Student: How does a small helical binder cover a surface where leucines, valines and a methionine lie among asparagines, aspartates and exposed backbone? That is the problem posed by this site on a PIN ribonuclease toxin from Actinomycetes.

The target sequence is: MLLDTHVLLWSLNGARKVSQRLIGVVNSERPVFFSAVSIVEIAIKSQRGTLPDMGDLVPHLQLAGFVELTLDSASAQEMSRFGGLARHDPFDRMLVGQAAAHKLNFETADHTLLSLGMPFIYDATQ

The starting minibinder, of 69 residues, is: MKISEEELKKILALYFKLSKEEGISEKFIKYVIDSFIKNYKNGDLSELSLFFLERYIKRAREKRKEKKQ

Predicted complex (target, then binder):
């Protein structure tokens, strides 16, 4: 599965209760991915002061057993298939494209992404 | 989740020790610890974050054993 940036941060910092379904899936020995796109988003927010300095985030995630998902051109192009996201945050659009291209379940709490009705997009809080 | 504050602090102390050994900066380690304590006191501490923290500790301990062997 791939976690969106907010769900990834919640897994790190203890914030926001998530669903028992998601906890069960994480416990099922399937890889939990984080995206390099999320690392870029977090770095930008940290530089703008909306997040603290996250310089050791990647070493921490790797010790916690997360697997990094790089962004390739095929994944970036998949975002064009989701025309309903044209005005949405570019980071979320790239993440959805990565999940689609890699055939990964995508965990998010974003109402706009969930409203697409796509079978691979799951509500992290449900 | 019924973890006590005392139990949480013991887990976070172990996280601190193991993370220092892995070369993670004290600044980042304190961010994680302070966030867990804040969210615990607010009643918002998630089971997901505890799962990954416990996994982190387990994996860091296993890595430590491999270095000694």
């Amino acid at each position: 599965m791939l976690l969106d940036t907010h769900v990834l941060l919640w897994s790190l910092n203890g914030a926001r209760k998530v669903s028992q379904r998601l906890i069960g899936v994480v416990n099922s020995e399937r890889p939990v991915f984080f995206s390099a796109v999320s690392i870029v988003e977090i770095a930008i927010k940290s530089q703008r002061g909306t997040l603290p300095d996250m310089g050791d985030l990647v070493p921490h995630l790797q010790l916690a057993g997360f697997v990094e998902l790089t962004l390739d051109s095929a994944s970036a192009q998949e975002m064009s298939r989701f025309g309903g996201l044209a005005r949405h945050d570019p980071f979320d659009r790239m993440l959805v494209g990565q999940a689609a291209a890699h055939k990964l379940n995508f965990e998010t709490a974003d109402h706009t992404l969930l409203s697409l009705g796509m079978p691979f997009i799951y509500d992290a809080t449900q | 989740m019924k973890i006590s504050e005392e139990e949480l602090k013991k887990i976070l102390a172990l996280y601190f020790k193991l993370s220092k050994e892995e070369g993670i900066s004290e600044k980042f380690i304190k961010y994680v610890i302070d966030s867990f304590i804040k969210n615990y006191k607010n009643g918002d501490l998630s089971e997901l974050s505890l799962f990954f923290l416990e996994r982190y500790i387990k994996r860091a301990r296993e890595k430590r054993k491999e270095k000694k062997q």

Tutor: It has to shield the greasy patches from water while leaving the polar groups with partners. All structures and binding effects here are computed, and none of these binders has been made or tested.

Student: What happens with binder Ile24 to Leu?

Tutor: Predicted affinity is about unchanged, so the starting design remains the running best. In the loop before helix 2, Ile24 lies against target Asp56 and His60. Leucine keeps only the Asp56 contact, apparently at little cost.

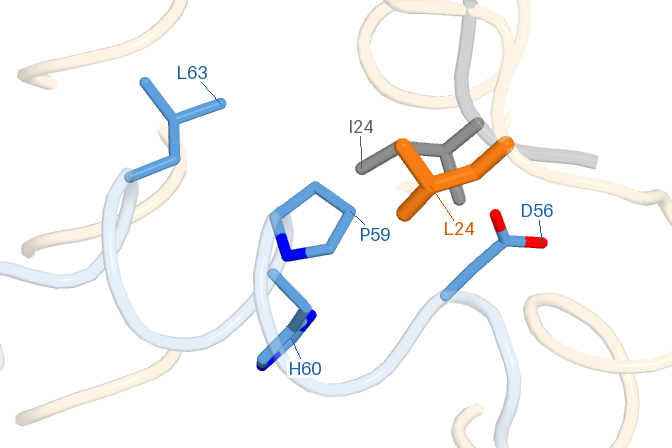
Binder Ile24 to Leu, with the old side chain gray, the new one orange, and target Asp56, Pro59, His60 and Leu63 blue. Throughout, dashed lines are the polar contacts of just the one model drawn; a bond that most other predictions lack is treated as absent in the text.

Student: And Tyr56 to Arg, in the binder's helix 3?

Tutor: Predicted affinity decreases. Both side chains rest on target His60, Leu63 and Ala64, but a ring probably suits this largely nonpolar patch better than a flexible, charged chain. Binder Ser25 also loses its hydrogen bonds to target Asp56.

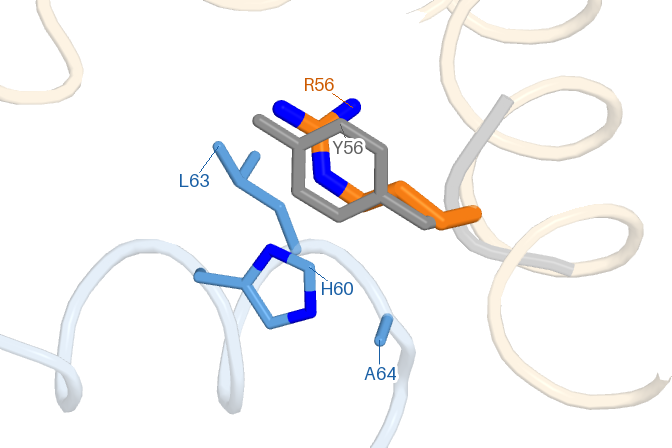
Binder Tyr56 to Arg, beside target His60, Leu63 and Ala64.

Student: What about Phe51 to Gln, in the same helix?

Tutor: This mutant is expected to be a weaker binder. The ring covers target Val26 and Asn27, whereas glutamine hydrogen-bonds to Asn27, and binder Arg59 loses its bond to the backbone of target Gln62. The new polar contact seems not to repay the losses.

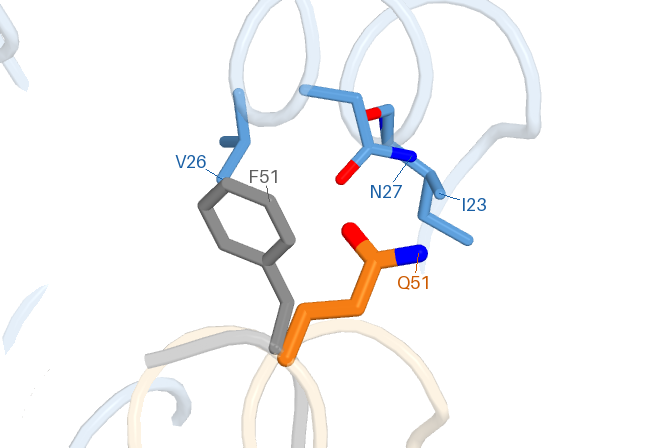
Binder Phe51 to Gln, with target Ile23, Val26 and Asn27.

Student: Suppose the binder takes Val32 to Phe, Phe36 to Leu and Phe52 to Asn together.

Tutor: Predicted affinity is lower. In helix 2, Phe32 adds target Asn13 and Met54 to valine's contact with Leu12, while Leu36 keeps Asn13 but loses Gly14. In helix 3, Phe52 touches the target's Ser11, Val26, Val32 and Phe66; asparagine retains Phe66 and bonds to the Ser11 backbone. Binder Ser46 also loses its backbone hydrogen bond with target Gly14. An amide in greasy surroundings may be costly, but no single mutation can be blamed.

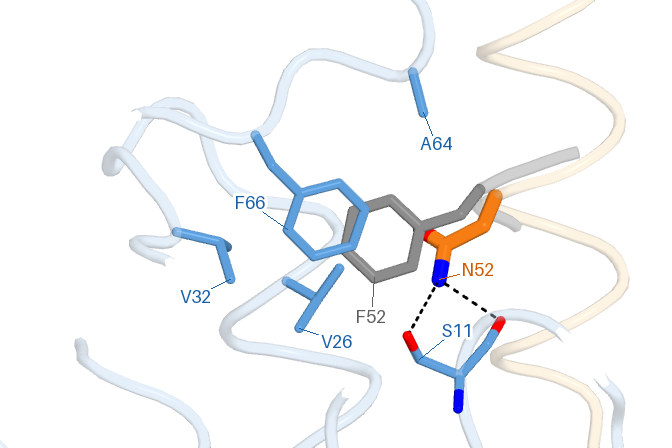
Binder Phe52 to Asn, among target Ser11, Val26, Val32, Ala64 and Phe66.

Student: How does binder Lys27 to Arg fare?

Tutor: Predicted affinity stays about level. Either residue, early in helix 2, only grazes target Asp53, and the positive charge is conserved. Lysine stays.

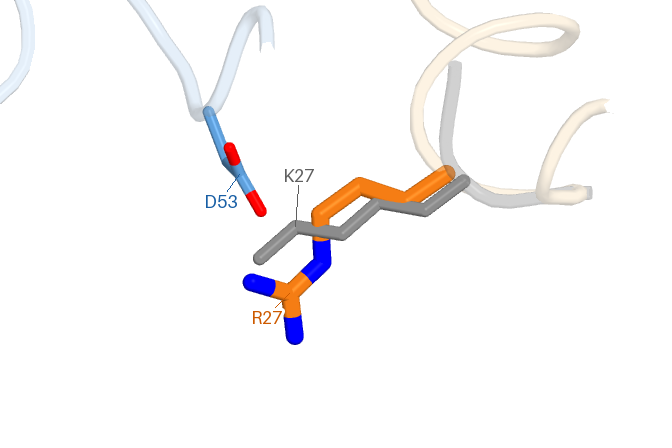
Binder Lys27 to Arg, near target Asp53.

Student: And binder Phe52 to Val, alone?

Tutor: Predicted affinity increases, and this becomes the running best. Valine keeps target Phe66 but gives up the ring's contacts with target Ser11, Val26 and Val32. Elsewhere, binder Ile24 shifts from target Asp56 to Pro59, binder Lys27 reaches Gly55, and binder Ser25 rests on Asp56 instead of hydrogen-bonding to it. The lost contacts don't explain a gain; perhaps a smaller nonpolar residue lets the helices settle more comfortably.

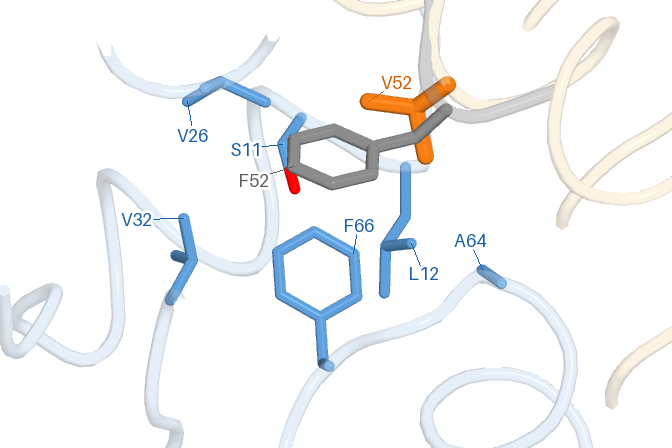
Binder Phe52 to Val, with target Ser11, Leu12, Val26, Val32, Ala64 and Phe66.

Student: With Val52 in place, what does the binder's Val32 to Ile do?

Tutor: It lowers predicted affinity. Valine only brushes target Leu12 and His60, while isoleucine sits against Leu12. Binder Ser25 regains its bonds to Asp56, but binder Lys27 loses a salt bridge with target Asp53. The added bulk may nudge helix 2 out of position.

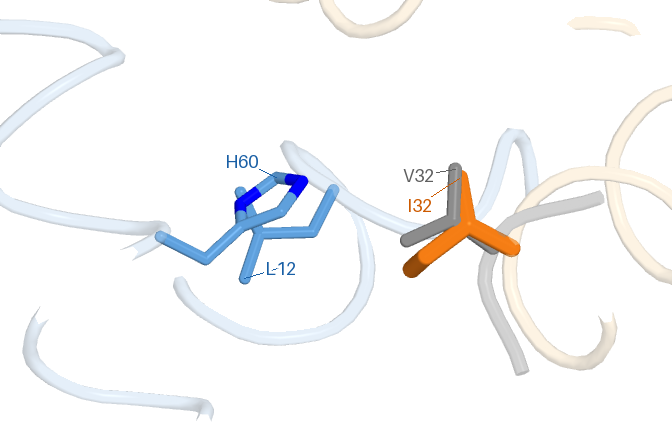
Binder Val32 to Ile, beside target Leu12 and His60.

Student: What about Ser35 to Glu, Asn39 to Arg and Phe51 to Val in the binder?

Tutor: Predicted affinity is much the same, so none is carried forward. In helix 2, position 35 touches target Asn13 either way, and Arg39 stays on Gly14 and Ala15 but lacks asparagine's bond to the Asn13 backbone. Val51 hardly reaches target Val26 and Asn27, which the ring covers, while binder Arg55 gains a bond to the Gly65 backbone. Gains and losses may cancel, so a ring at 51 is not clearly essential.

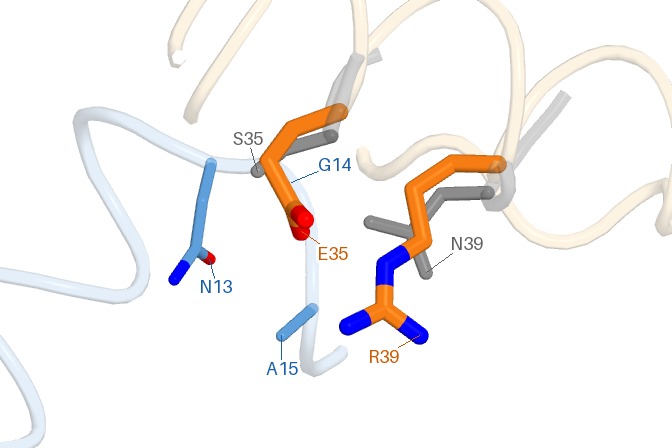
Binder Asn39 to Arg and Ser35 to Glu, with target Asn13, Gly14 and Ala15.

Student: And binder Ser35 to Glu with Phe36 to His and Lys58 to Arg?

Tutor: This mutant is expected to be a stronger binder, and all three mutations join Val52 in the running best. Glu35, like serine, touches target Asn13. His36 keeps phenylalanine's contact with Asn13 but not Gly14, and position 58, in helix 3, has no lasting target contact before or after. Binder Ser46 picks up target Lys17. More polar neighbours may suit Asn13, but the contacts don't reveal which mutation helps.

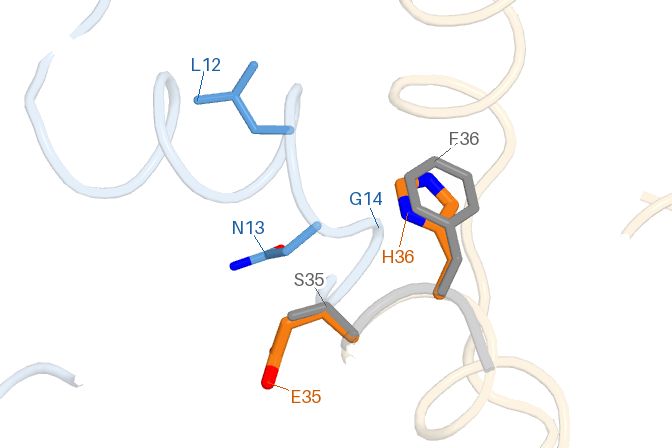
Binder Phe36 to His and Ser35 to Glu, with target Leu12, Asn13 and Gly14.

Student: What follows from Glu47 to Met, at the start of binder helix 3?

Tutor: There is little change in predicted affinity. Glutamate hydrogen-bonds to target Gln20 and leans on Ile23, while methionine holds neither. That bond may be worth little because water competes for it.

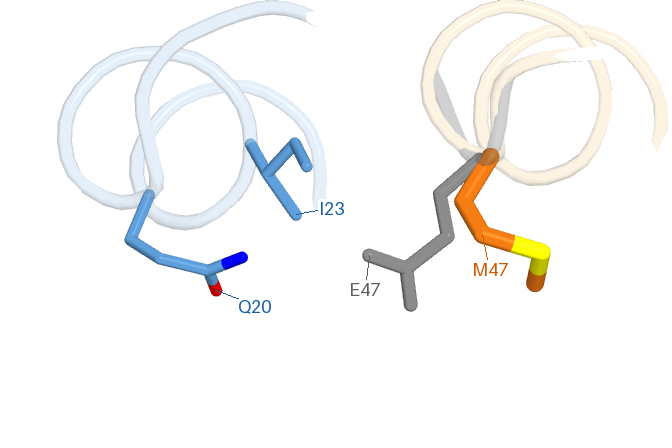
Binder Glu47 to Met, near target Gln20 and Ile23.

Student: And Glu47 to Ile?

Tutor: Again predicted affinity holds about steady, and Glu47 stays. Isoleucine keeps the contact with target Ile23 without the Gln20 bond, which supports reading this position as tolerant.

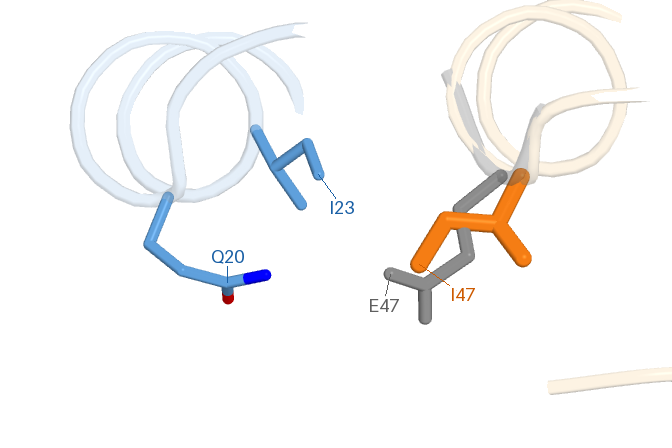
Binder Glu47 to Ile, near target Gln20 and Ile23.

Student: What if the binder combines Glu22 to Val, Glu35 to Asp and Leu45 to Glu?

Tutor: Predicted affinity decreases sharply. Position 22, in helix 1, still touches target Leu63, and position 35 still touches Asn13. In the loop before helix 3, Leu45 covers target Gly14, whereas glutamate only skims Gly14 and Arg16. Binder Ser25 and Phe28 also lose contact with target Asp56. Replacing a nonpolar cover over backbone with a charge is a plausible cause, though it isn't isolated.

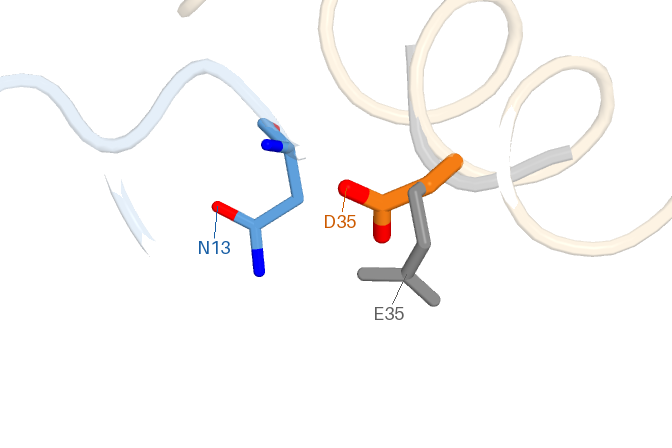
Binder Glu35 to Asp, beside target Asn13.

Student: How about Tyr31 to Val, in binder helix 2?

Tutor: That is expected to be a far weaker binder. In the running best, tyrosine spans target Asn13, Pro52 and Met54 and hydrogen-bonds to Asn13. Valine reaches only Pro52, so it appears too short to bridge these two parts of the site.

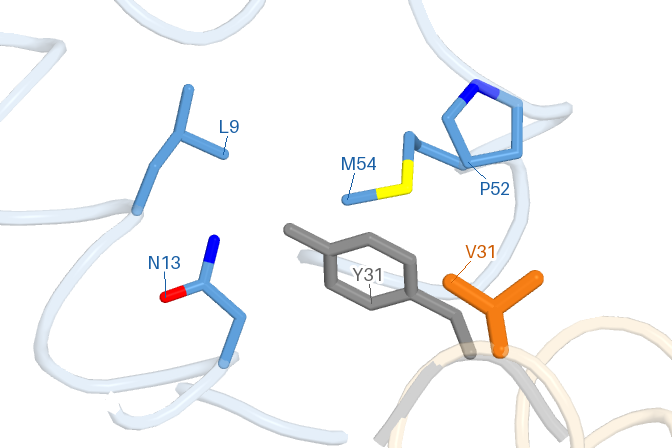
Binder Tyr31 to Val, with target Leu9, Asn13, Pro52 and Met54.

Student: And binder Phe28 to Tyr, one turn earlier?

Tutor: Predicted affinity is lower. Phe28 nestles among target Leu12, Met54, Asp56, Leu57 and His60, with a backbone hydrogen bond to Met54. Tyrosine keeps all of this except Leu12, and binder Tyr31 slips off target Pro52. The pocket probably accommodates the extra hydroxyl poorly.

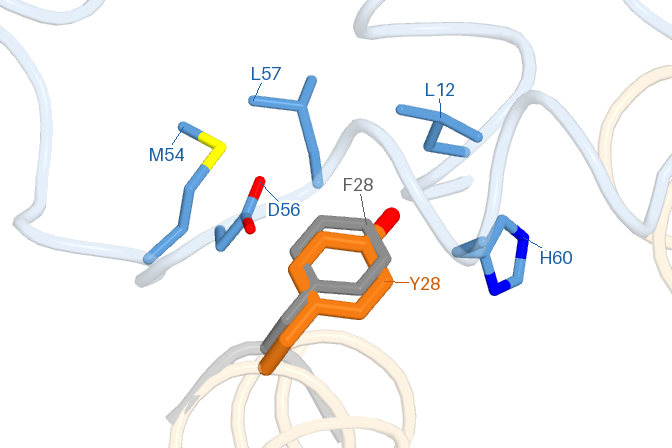
Binder Phe28 to Tyr, among target Leu12, Met54, Asp56, Leu57 and His60.

Student: What does binder Tyr31 to Met give?

Tutor: A much lower predicted affinity. Methionine preserves the contacts with target Pro52 and Met54, but neither touches nor bonds to Asn13. Taken with valine, this suggests that greasy contact alone cannot replace a rigid ring delivering a hydroxyl to Asn13.

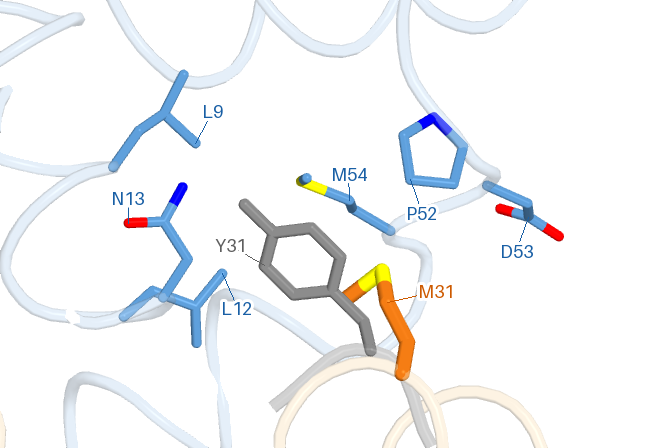
Binder Tyr31 to Met, with target residues including Asn13, Pro52 and Met54.

Student: And Glu35 to Gln, His36 to Val and Arg55 to Gln in the binder?

Tutor: Predicted affinity decreases greatly. Gln35 still meets target Asn13, but Val36 scarcely reaches it, unlike histidine. From helix 3, Arg55 hydrogen-bonds to the backbones of target Val26 and Ala64, whereas glutamine merely grazes Ala64. Arginine's length and multiple donors suit separated carbonyls, so losing that bridge may matter, although the three mutations cannot be disentangled.

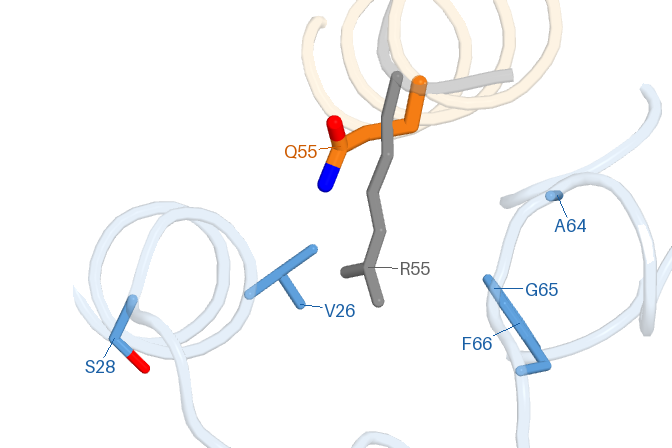
Binder Arg55 to Gln, with target Val26, Ser28, Ala64, Gly65 and Phe66.

Student: What about binder Ser46 to Asn, Glu47 to Ile and Leu48 to Arg?

Tutor: The mutant is expected to be a weaker binder. Loop residue 46 keeps its backbone bond with target Gly14, but trades a bond to the Arg16 backbone for one to that of Val18. Ile47 loses glutamate's contacts with target Gln20 and Ile23. Leu48, in helix 3, fits against target Ser11, Val18, Ile23 and Val26; arginine keeps only Ile23 of these and bonds to Gln20. Since Ile47 alone changes little, suspicion falls on the other two, especially the vacated leucine patch.

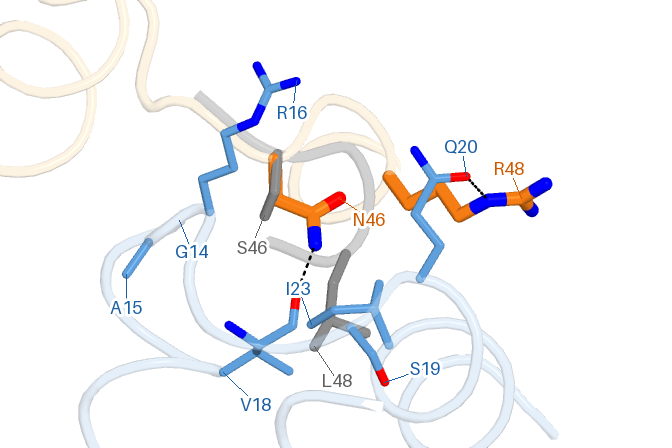
Binder Leu48 to Arg and Ser46 to Asn, with the old binder laid onto the new pose, near target Gly14, Arg16, Val18, Gln20 and Ile23.

Student: Which design comes out best overall?

Tutor: The one carrying Phe52 to Val, Ser35 to Glu, Phe36 to His and Lys58 to Arg. Its predicted affinity is far higher than the starting design's, and its interface is modelled with confidence.

Its sequence is: MKISEEELKKILALYFKLSKEEGISEKFIKYVIDEHIKNYKNGDLSELSLFVLERYIRRAREKRKEKKQ

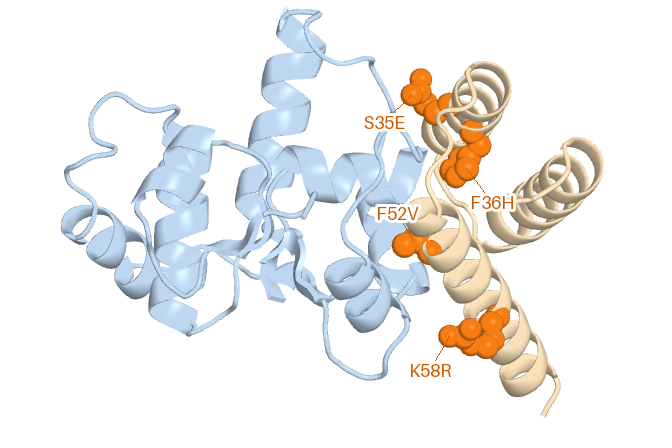
The whole final complex, with the target pale blue, the binder pale orange, and side chains that differ from the start as orange spheres.

Student: So what does this target want from a binder?

Tutor: The predictions favor three aromatic binder residues: Phe28 in the pocket around target Leu12 and Leu57, Tyr31 linking target Asn13 to Pro52 and Met54, and Tyr56 over target His60, Leu63 and Ala64. They prefer compact valines at binder positions 32 and 52, so more contact is not always better. With less certainty, because the mutations come in groups, they favor binder Leu45 over target Gly14, Leu48 on the patch around target Val18, Arg55 reaching backbone carbonyls, and Glu35 and His36 beside target Asn13.

Binder position 47 tolerates variety, and 24 and 27 accept conservative swaps. The predictions argue against a hydroxyl on ring 28, an aliphatic residue at 31, extra bulk at 32, glutamine at 51 and arginine at 56. Nor do they reward hydrogen bonds for their own sake: those between binder Ser25 and target Asp56 return in several mutants with lower predicted affinity.